Designing a nanobody against a Fusibacter nucleotidyltransferase domain

The target was a polymerase beta nucleotidyltransferase domain-containing protein from Fusibacter, possibly just one domain of it.

Target sequence: MSKAIHLTQEEIVELKRMLSEHLEDEMVILFGSRINGKSHTHSDLDLAIKAADKLSWSKMSDLRETFEDASFPFRIDFLDYHRISTEFQMIIDKTGILFNYQI

Starting nanobody sequence: QVQLVESGGGLVQPGGSLRLSCVDSRSINSLTLINWYRQAPGKERELVAALLGSGLTAYADSVKGRFTISRDNAKNTVYLQMRDLKPEDTAVYYCNLGHVFSQEPGPWGQGTQVTVSS

The two are predicted to dock like this:
């Protein structure tokens, strides 16, 4: 609640639009430098997708390819929440912010 | 597989402080996790604190605000500073290395005993 997302409004709108085209009920958690206030203009955006279960590698590949072609001034690092360690899940859960991409 | 050696435990009164140490001779990178766990008698081992090599930290709710994980890179040592200790913090404490993408920590060491008793 007290955390801020260090993205422009235009970037937020475009991120929501693109995520909603590829995801439906999956949770999206933003974390890292753009959430902890240490970002610069070209800092990566760190994003974890938390679905009911692991996403297929092809789904993850499709997401990455789609966002590589987007006009963001930074890269987006996609992680599958269910493919990372329990310890890193705790870091994401405690330091990240749930991103509402539903339109 | 390399076990880390924990030290700094002991007997302390409620409200007291201890600093646990864990010597790590390996190089760490931004994907390395350094974690403290504890196991009380009759309970499962639980994750207490995590430090990502890039500097992000997180804590179990039961210790948030009282415990601080840190690393001294010059000494290759990870610390768990424990303040305002309570009897429920009594446990054997373990340090272990992990990785963002690895589901399995390395082998457990002997740990260091922390006992909080009046």
């Amino acid at each position: 609640m007290s955390k801020a997302i260090h993205l422009t409004q235009e970037e937020i709108v475009e991120l929501k639009r693109m995520l909603s085209e590829h995801l439906e009920d999956e949770m999206v958690i933003l974390f890292g430098s753009r959430i902890n206030g240490k970002s610069h203009t070209h800092s990566d955006l760190d994003l974890a997708i938390k679905a009911a279960d692991k996403l297929s590698w092809s789904k993850m590949s499709d997401l990455r390819e789609t966002f590589e072609d987007a006009s963001f001034p930074f890269r987006i690092d996609f992680l599958d929440y269910h493919r990372i360690s329990t310890e890193f899940q705790m870091i994401i859960d405690k330091t990240g912010i749930l991103f509402n991409y539903q339109i | 597989q390399v076990q880390l050696v924990e030290s700094g435990g002991g007997l302390v009164q409620p409200g007291g402080s201890l600093r646990l140490s864990c010597v790590d001779s390996r190089s760490i990178n931004s994907l390395t996790l350094i974690n403290w766990y504890r196991q009380a008698p009759g309970k499962e081992r639980e994750l207490v604190a995590a430090l990502l090599g890039s500097g992000l930290t997180a804590y179990a709710d039961s210790v948030k605000g009282r415990f601080t994980i840190s690393r001294d890179n010059a000494k290759n040592t990870v610390y768990l500073q424990m303040r305002d200790l309570k009897p429920e913090d009594t446990a054997v404490y373990y340090c272990n290395l992990g990785h963002v993408f690895s589901q399995e920590p390395g082998p457990w060491g002997q740990g260091t005993q922390v006992t909080v008793s009046s």

Every structure and every effect on binding described here was computed, not measured.

The first design made the replacement p.Phe101Tyr in the nanobody's CDR3 (numbered sequentially along the chain). Its predicted binding paralleled that of the reference, meaning the best design so far, at this point the starting sequence. Phe101 had rested against the target's Leu79 and Ile84, and tyrosine did the same. The ring seemed to be what this hydrophobic patch used, with the hydroxyl adding little. The reference kept phenylalanine.

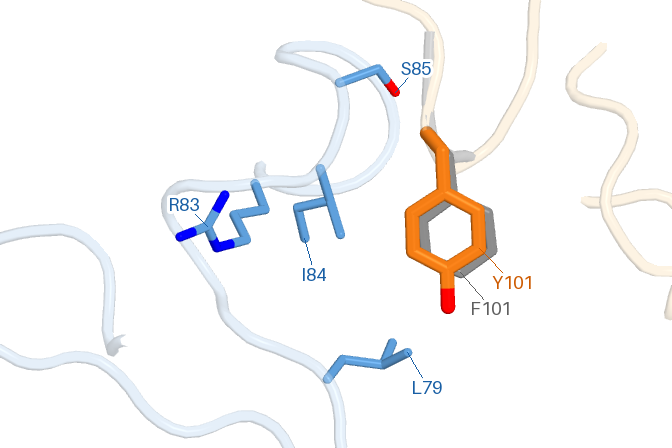
The p.Phe101Tyr replacement beside target Leu79, Arg83, Ile84 and Ser85, with the old side chain in gray, the new one in orange and target residues in blue. Dashes in these pictures mark polar contacts in a single prediction; some don't hold up in repeat predictions, and the text doesn't count them.

The next design combined p.Ser102Asp and p.Gln103Lys, both in CDR3. On this prediction, the pair would make binding much weaker. Ser102 had only grazed the target's Ser85, while Gln103 had hydrogen-bonded to the backbone of target Ile84. The variant could not be placed on the target with confidence, so its new contacts were unknown. Swapping neutral polar groups for charges may have upset the loop, but neither replacement could be singled out. Both were dropped.

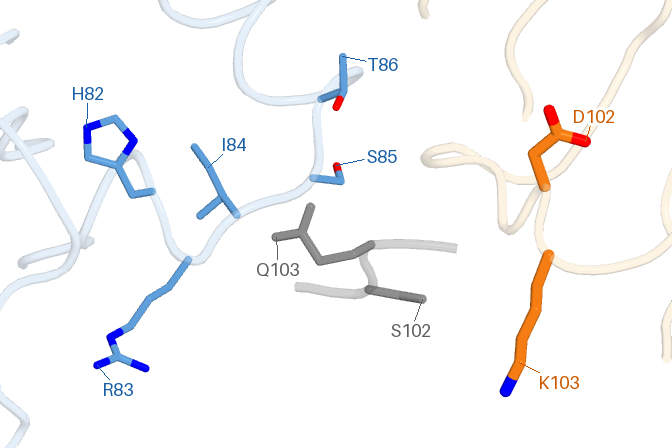
The p.Ser102Asp and p.Gln103Lys variant laid onto the reference pose, near target residues His82 through Thr86.

Then p.Gln103Lys was paired with p.Ile34Glu in CDR1. In silico, affinity declined sharply relative to the reference, again without a reliable pose. Ile34 had made no steady target contact. This position usually points into a nanobody's core, where a buried charge would be costly. Lys103 was shared with the previous design and was also a suspect, though it was never tried alone. The reference stood.

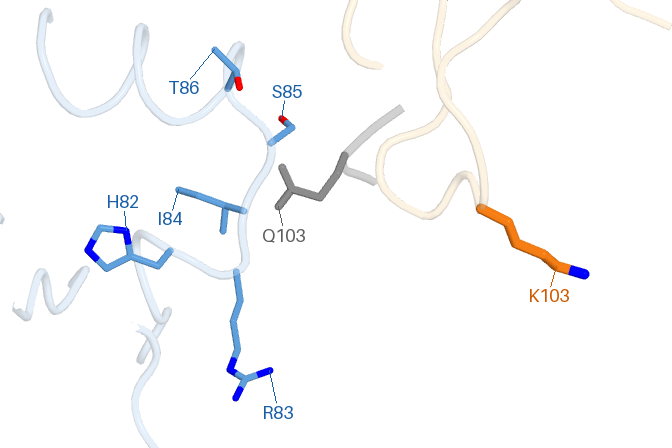
The p.Gln103Lys replacement laid onto the reference pose, near target residues His82 through Thr86.

Also in CDR1 came p.Leu33Phe. The variant's predicted binding fell far short of the reference. Leu33 had nestled against Glu87 and Phe88 on a target helix, and with phenylalanine no dependable binding arrangement emerged. Both side chains are hydrophobic, so shape was the likelier issue: a flat ring may not fit as a branched chain does. Leucine stayed.

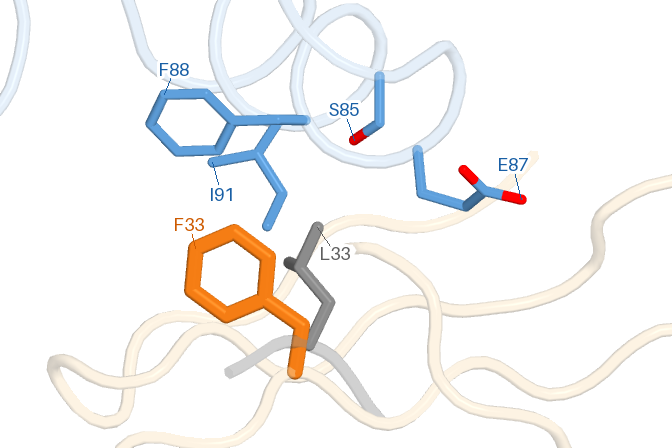
The p.Leu33Phe replacement laid onto the reference pose, with target Ser85, Glu87, Phe88 and Ile91.

In CDR2, p.Ala58Phe was predicted to make binding much weaker. The methyl group of Ala58 had sat against the target's Met90, Ile91 and Lys94, farther along the same helix. The variant's position on the target was uncertain, but a residue already that close probably had little room for a ring. Alanine was retained.

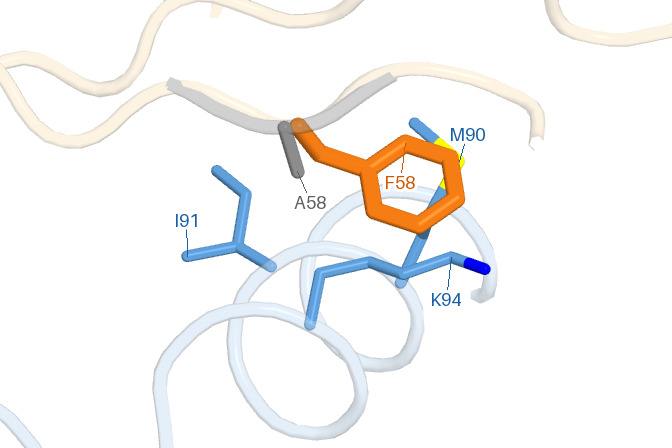
The p.Ala58Phe replacement laid onto the reference pose, with target Met90, Ile91 and Lys94.

Another design joined p.Leu52Ser in CDR2 with p.Ser102Asp. Its computed affinity dropped far below the reference, and no trustworthy complex was found. Leu52 had leaned on the target's Phe88, which a small polar serine would cover poorly. Yet aspartate, replacing the serine that skimmed target Ser85, had already appeared in a design that fared as badly. Either could have been responsible, and neither was kept.

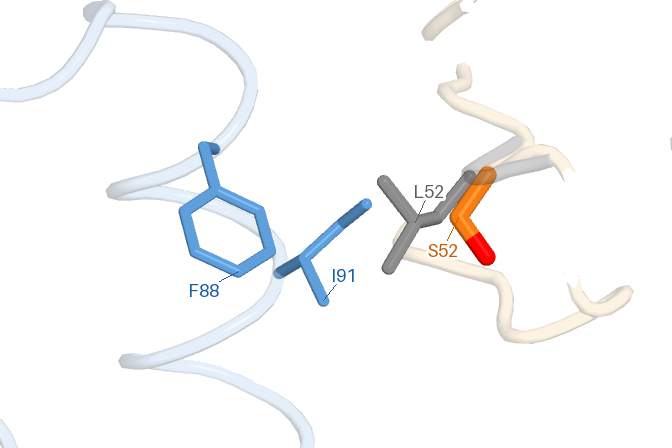
The p.Leu52Ser replacement laid onto the reference pose, with target Phe88 and Ile91.

With p.Val100Ile in CDR3, modelled binding matched the reference. Val100 had lain against the target's Phe88 and used its backbone to hydrogen-bond with target Ser85. Isoleucine preserved the packing and the backbone-to-backbone bond, although a further bond to Ser85 was no longer seen. The two side chains branch alike, and the extra carbon brought no evident gain by itself. The reference was unchanged.

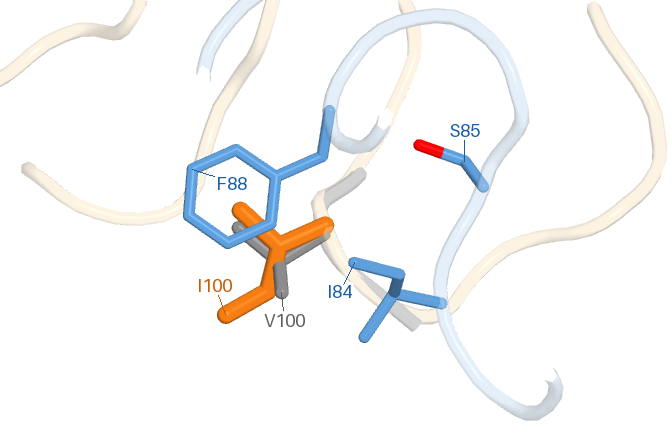
The p.Val100Ile replacement with target Ile84, Ser85 and Phe88.

Next, p.Leu33Trp was combined with p.Tyr59Val in CDR2. According to the prediction, they would weaken binding. Tryptophan kept leucine's contacts with target Glu87 and Phe88 and also reached Ile91. Tyr59 had brushed target Met90 and Lys94, whereas valine brushed only Lys94. Elsewhere, the nanobody's Leu52 picked up target Ile91 and its Leu56 picked up Asn36 and Thr95, while its Asn35 came away from Glu87. The interface had apparently shifted, and touching more of the target did not make it a better fit. The pair was set aside with the cause unresolved.

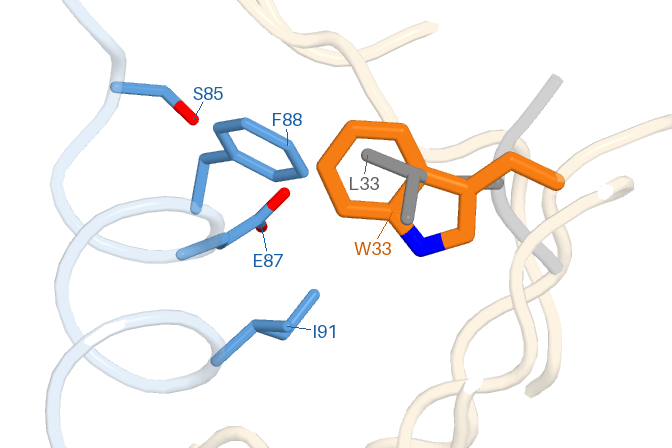
The p.Leu33Trp replacement, with the old binder laid onto the new pose, beside target Ser85, Glu87, Phe88 and Ile91.

Two CDR2 replacements followed, p.Ala50Asp and p.Tyr59Ala. In silico, affinity was on par with the reference. Ala50 had contacted the target's Ile91, and aspartate contacted Met90 as well, a surprisingly well tolerated charge beside hydrophobic residues. Ala59 stayed in the same faint contact with Met90 and Lys94 as tyrosine, suggesting that the ring contributed little. Neither replacement was carried forward.

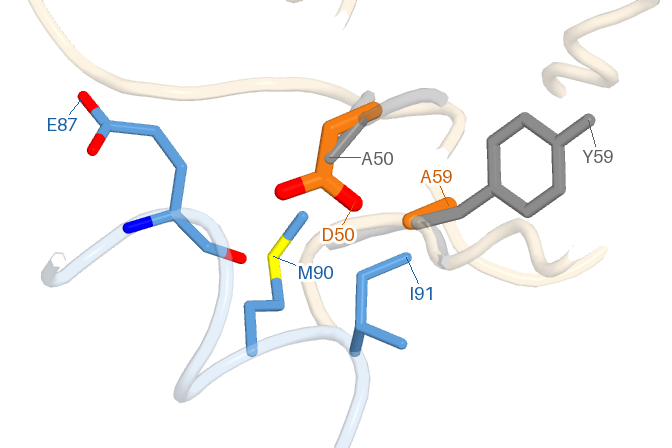
The p.Ala50Asp and p.Tyr59Ala design, with target Glu87, Met90 and Ile91.

Back in CDR3, p.Gly98Lys was made together with p.Val100Ile. This variant's predicted binding outperformed the reference. Gly98 had no steady target contact, but lysine lay along the target's Glu87 and formed a salt bridge with it. Ile100 kept valine's bonds to Ser85 and its contact with Phe88. The nanobody's Gln103 gained a hydrogen bond to the backbone of target His82 and contact with Arg83, while its His99 lost a backbone bond to Ser85. Since isoleucine alone had changed little, the new charge pairing was the likely source of the gain, although lysine was not tried with valine here. This design became the reference.

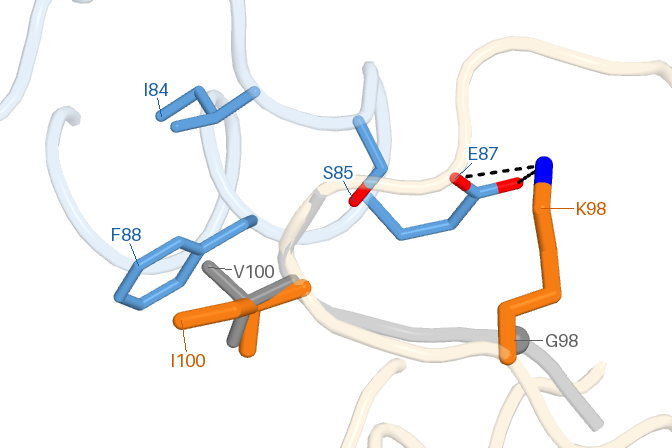
The p.Gly98Lys and p.Val100Ile replacements with target Ile84, Ser85, Glu87 and Phe88.

On that background, p.Thr57Pro in CDR2 and p.Phe101Tyr were predicted to leave binding about the same. Proline, like threonine, was just within reach of the target's Thr95, which the nanobody's Leu56 now leaned against. Tyr101 again reproduced phenylalanine's contacts with Leu79 and Ile84, supporting the idea that either ring would serve. Neither was adopted.

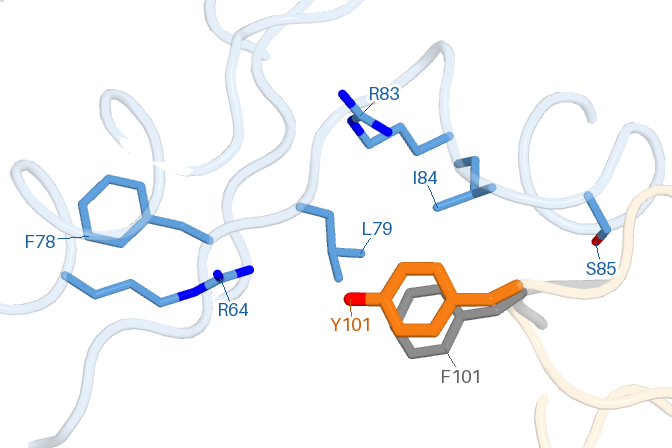
The p.Phe101Tyr replacement with target Arg64, Phe78, Leu79, Arg83, Ile84 and Ser85.

The p.Gln103Val variant's computed affinity was level with the reference. Glutamine had hydrogen-bonded to the backbones of target His82 and Ile84 and rested on Arg83. Valine has no polar side-chain group and merely grazed Ile84. Losing those bonds cost little, perhaps because water can satisfy such groups about as well at an exposed edge. Glutamine remained in the reference.

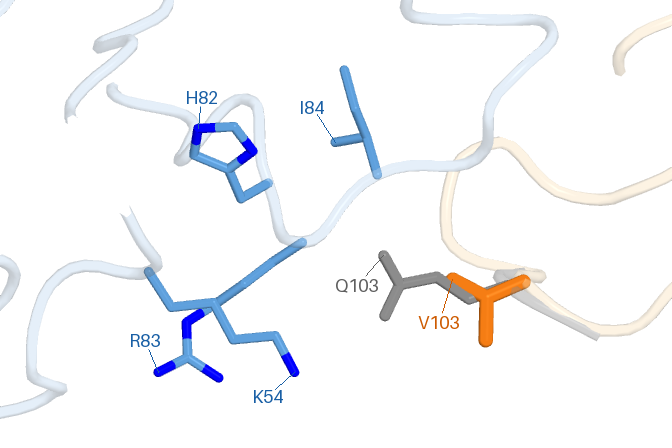
The p.Gln103Val replacement with target Lys54, His82, Arg83 and Ile84.

A further design paired p.Gln103Tyr with p.Leu51Val in CDR2. Its modelled binding underperformed the reference. Tyrosine kept the bond to the target's His82 backbone and lay against Arg83 and Ile84, but lacked the bond to Ile84. Position 51 made only glancing contact with target Ile91 either way. Given that Val103 had shed more at little cost, the lost bond was a poor explanation. Tyrosine's bulk or altered packing within the nanobody might have mattered, and both replacements were discarded.

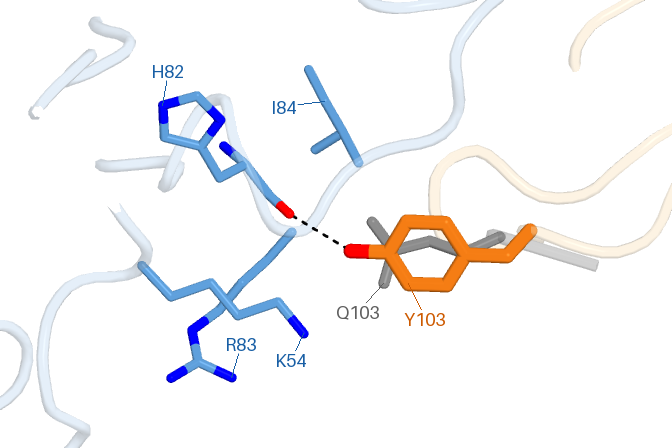
The p.Gln103Tyr replacement with target Lys54, His82, Arg83 and Ile84.

On the next prediction, p.Ser102Asn would make binding stronger. Asparagine had no more than serine's slight contact with the target's Ser85, so direct contact did not explain the gain. The neighbouring Gln103, however, now also packed against target Ile84. Asparagine may have favored a loop shape that sat better on the target. It was carried forward in the new reference.

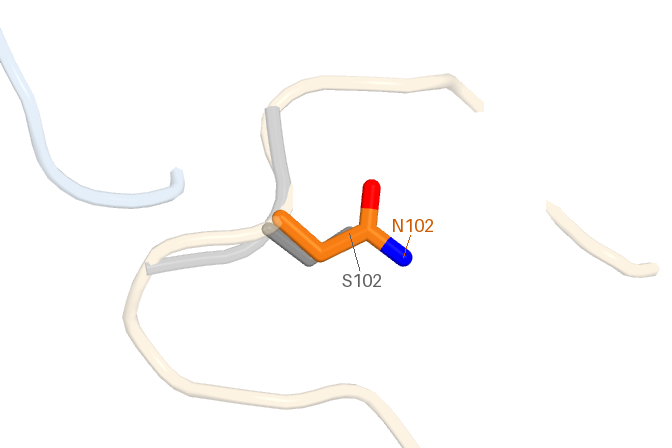
Close-up of p.Ser102Asn, with no target residue near enough to be drawn.

Then came p.Ala50Gly with p.Ile100Val. In silico, affinity declined relative to the reference. Ala50 had been snug against the target's Ile91, whereas glycine only skirted Met90 and Ile91. Val100 kept isoleucine's contacts with Ser85 and Phe88, and the nanobody's Leu56 lost contact with target Gly32. Valine and isoleucine had looked interchangeable earlier, so removing the side chain at position 50 was the likelier cause, though not an isolated one. The reference held.

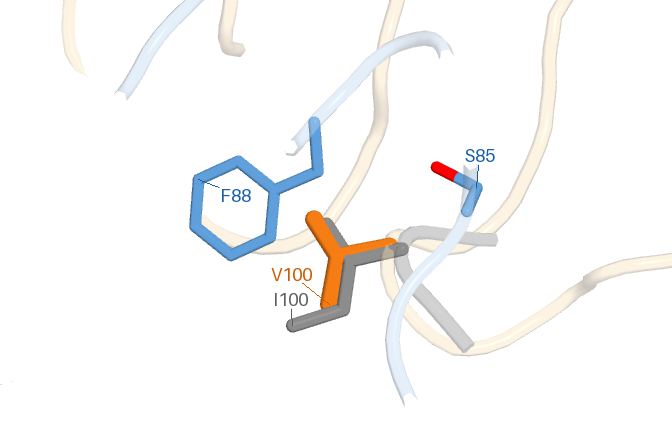
The p.Ile100Val replacement with target Ser85 and Phe88.

The p.Asn102Lys variant's predicted binding trailed far behind the reference. Lysine was as marginal a neighbour of target Ser85 as asparagine had been, but the nanobody's Gln103 lost its bond to the His82 backbone and its packing with Arg83 and Ile84. As Val103 had done without those contacts, their loss was probably a symptom of a wider disturbance of the loop. Asparagine stayed.

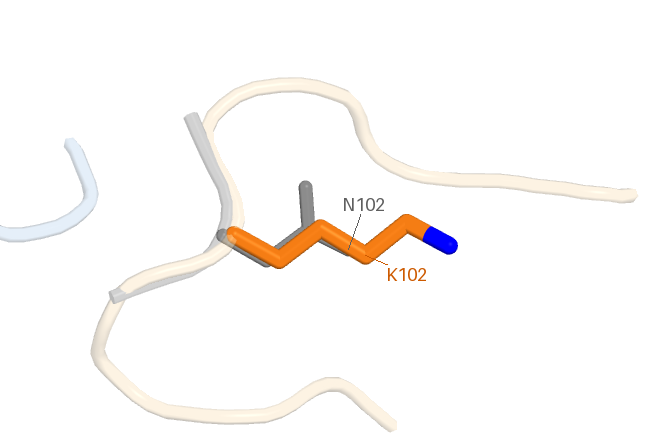
Close-up of p.Asn102Lys, with no target residue near enough to be drawn.

In CDR1, p.Leu33Gly was expected from the modelling to make binding much weaker. It removed the side chain that had lain against target Glu87 and Phe88, and the variant found no convincing pose. Glycine would plausibly leave a gap and loosen the loop. Together with the aromatic variants, this suggested that the site favored leucine's particular size and shape, and the replacement was not kept.

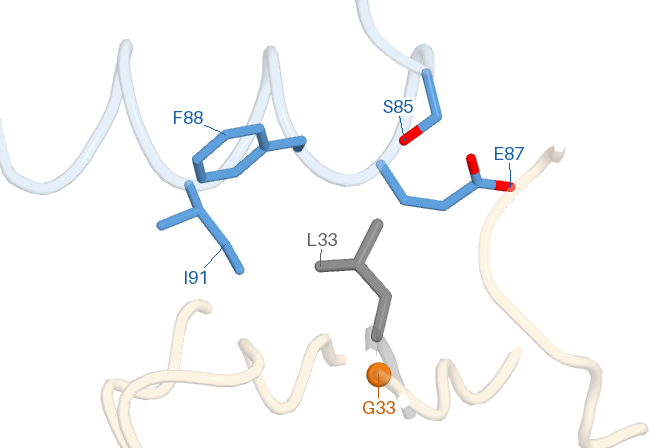
The p.Leu33Gly replacement laid onto the reference pose, with target Ser85, Glu87, Phe88 and Ile91.

The best design overall carried p.Gly98Lys, p.Val100Ile and p.Ser102Asn, all in CDR3. Its predicted binding was far better than the starting nanobody's, although the modelled interface was only moderately confident.

Final nanobody sequence: QVQLVESGGGLVQPGGSLRLSCVDSRSINSLTLINWYRQAPGKERELVAALLGSGLTAYADSVKGRFTISRDNAKNTVYLQMRDLKPEDTAVYYCNLKHIFNQEPGPWGQGTQVTVSS

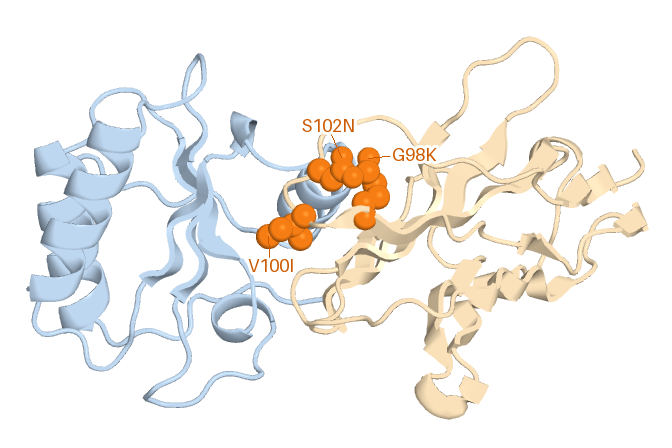
The whole final complex, with the target in pale blue, the nanobody in pale orange and side chains that differ from the start as orange spheres.

The predictions favored a binder that fitted closely along the target helix bearing Glu87, Phe88, Met90, Ile91 and Lys94. On the nanobody, that meant leucine at 33, a small side chain such as alanine at 58, and probably a hydrophobic residue at 52 and something more than glycine at 50. They also favored complementing the target's Glu87 with lysine at 98. The nanobody's Tyr37 hydrogen bond to Glu87, its Asp61 salt bridge with Lys94 and its Leu47 packing on Glu87 and Met90 supported the modelled interface, but these residues were never varied.

Beside that helix, the predictions favored valine or isoleucine at nanobody position 100, covering target Phe88 while its backbone paired with Ser85, and accepted phenylalanine or tyrosine at 101 against target Leu79 and Ile84. Asparagine was preferred at 102 despite hardly meeting the target, and either glutamine or valine served at 103. They argued against glycine or an aromatic ring at 33, a bulky ring at 58 and lysine at 102. Aspartate at 102, lysine or tyrosine at 103 and glutamate at 34 also looked best avoided, though the evidence against them came only from paired replacements.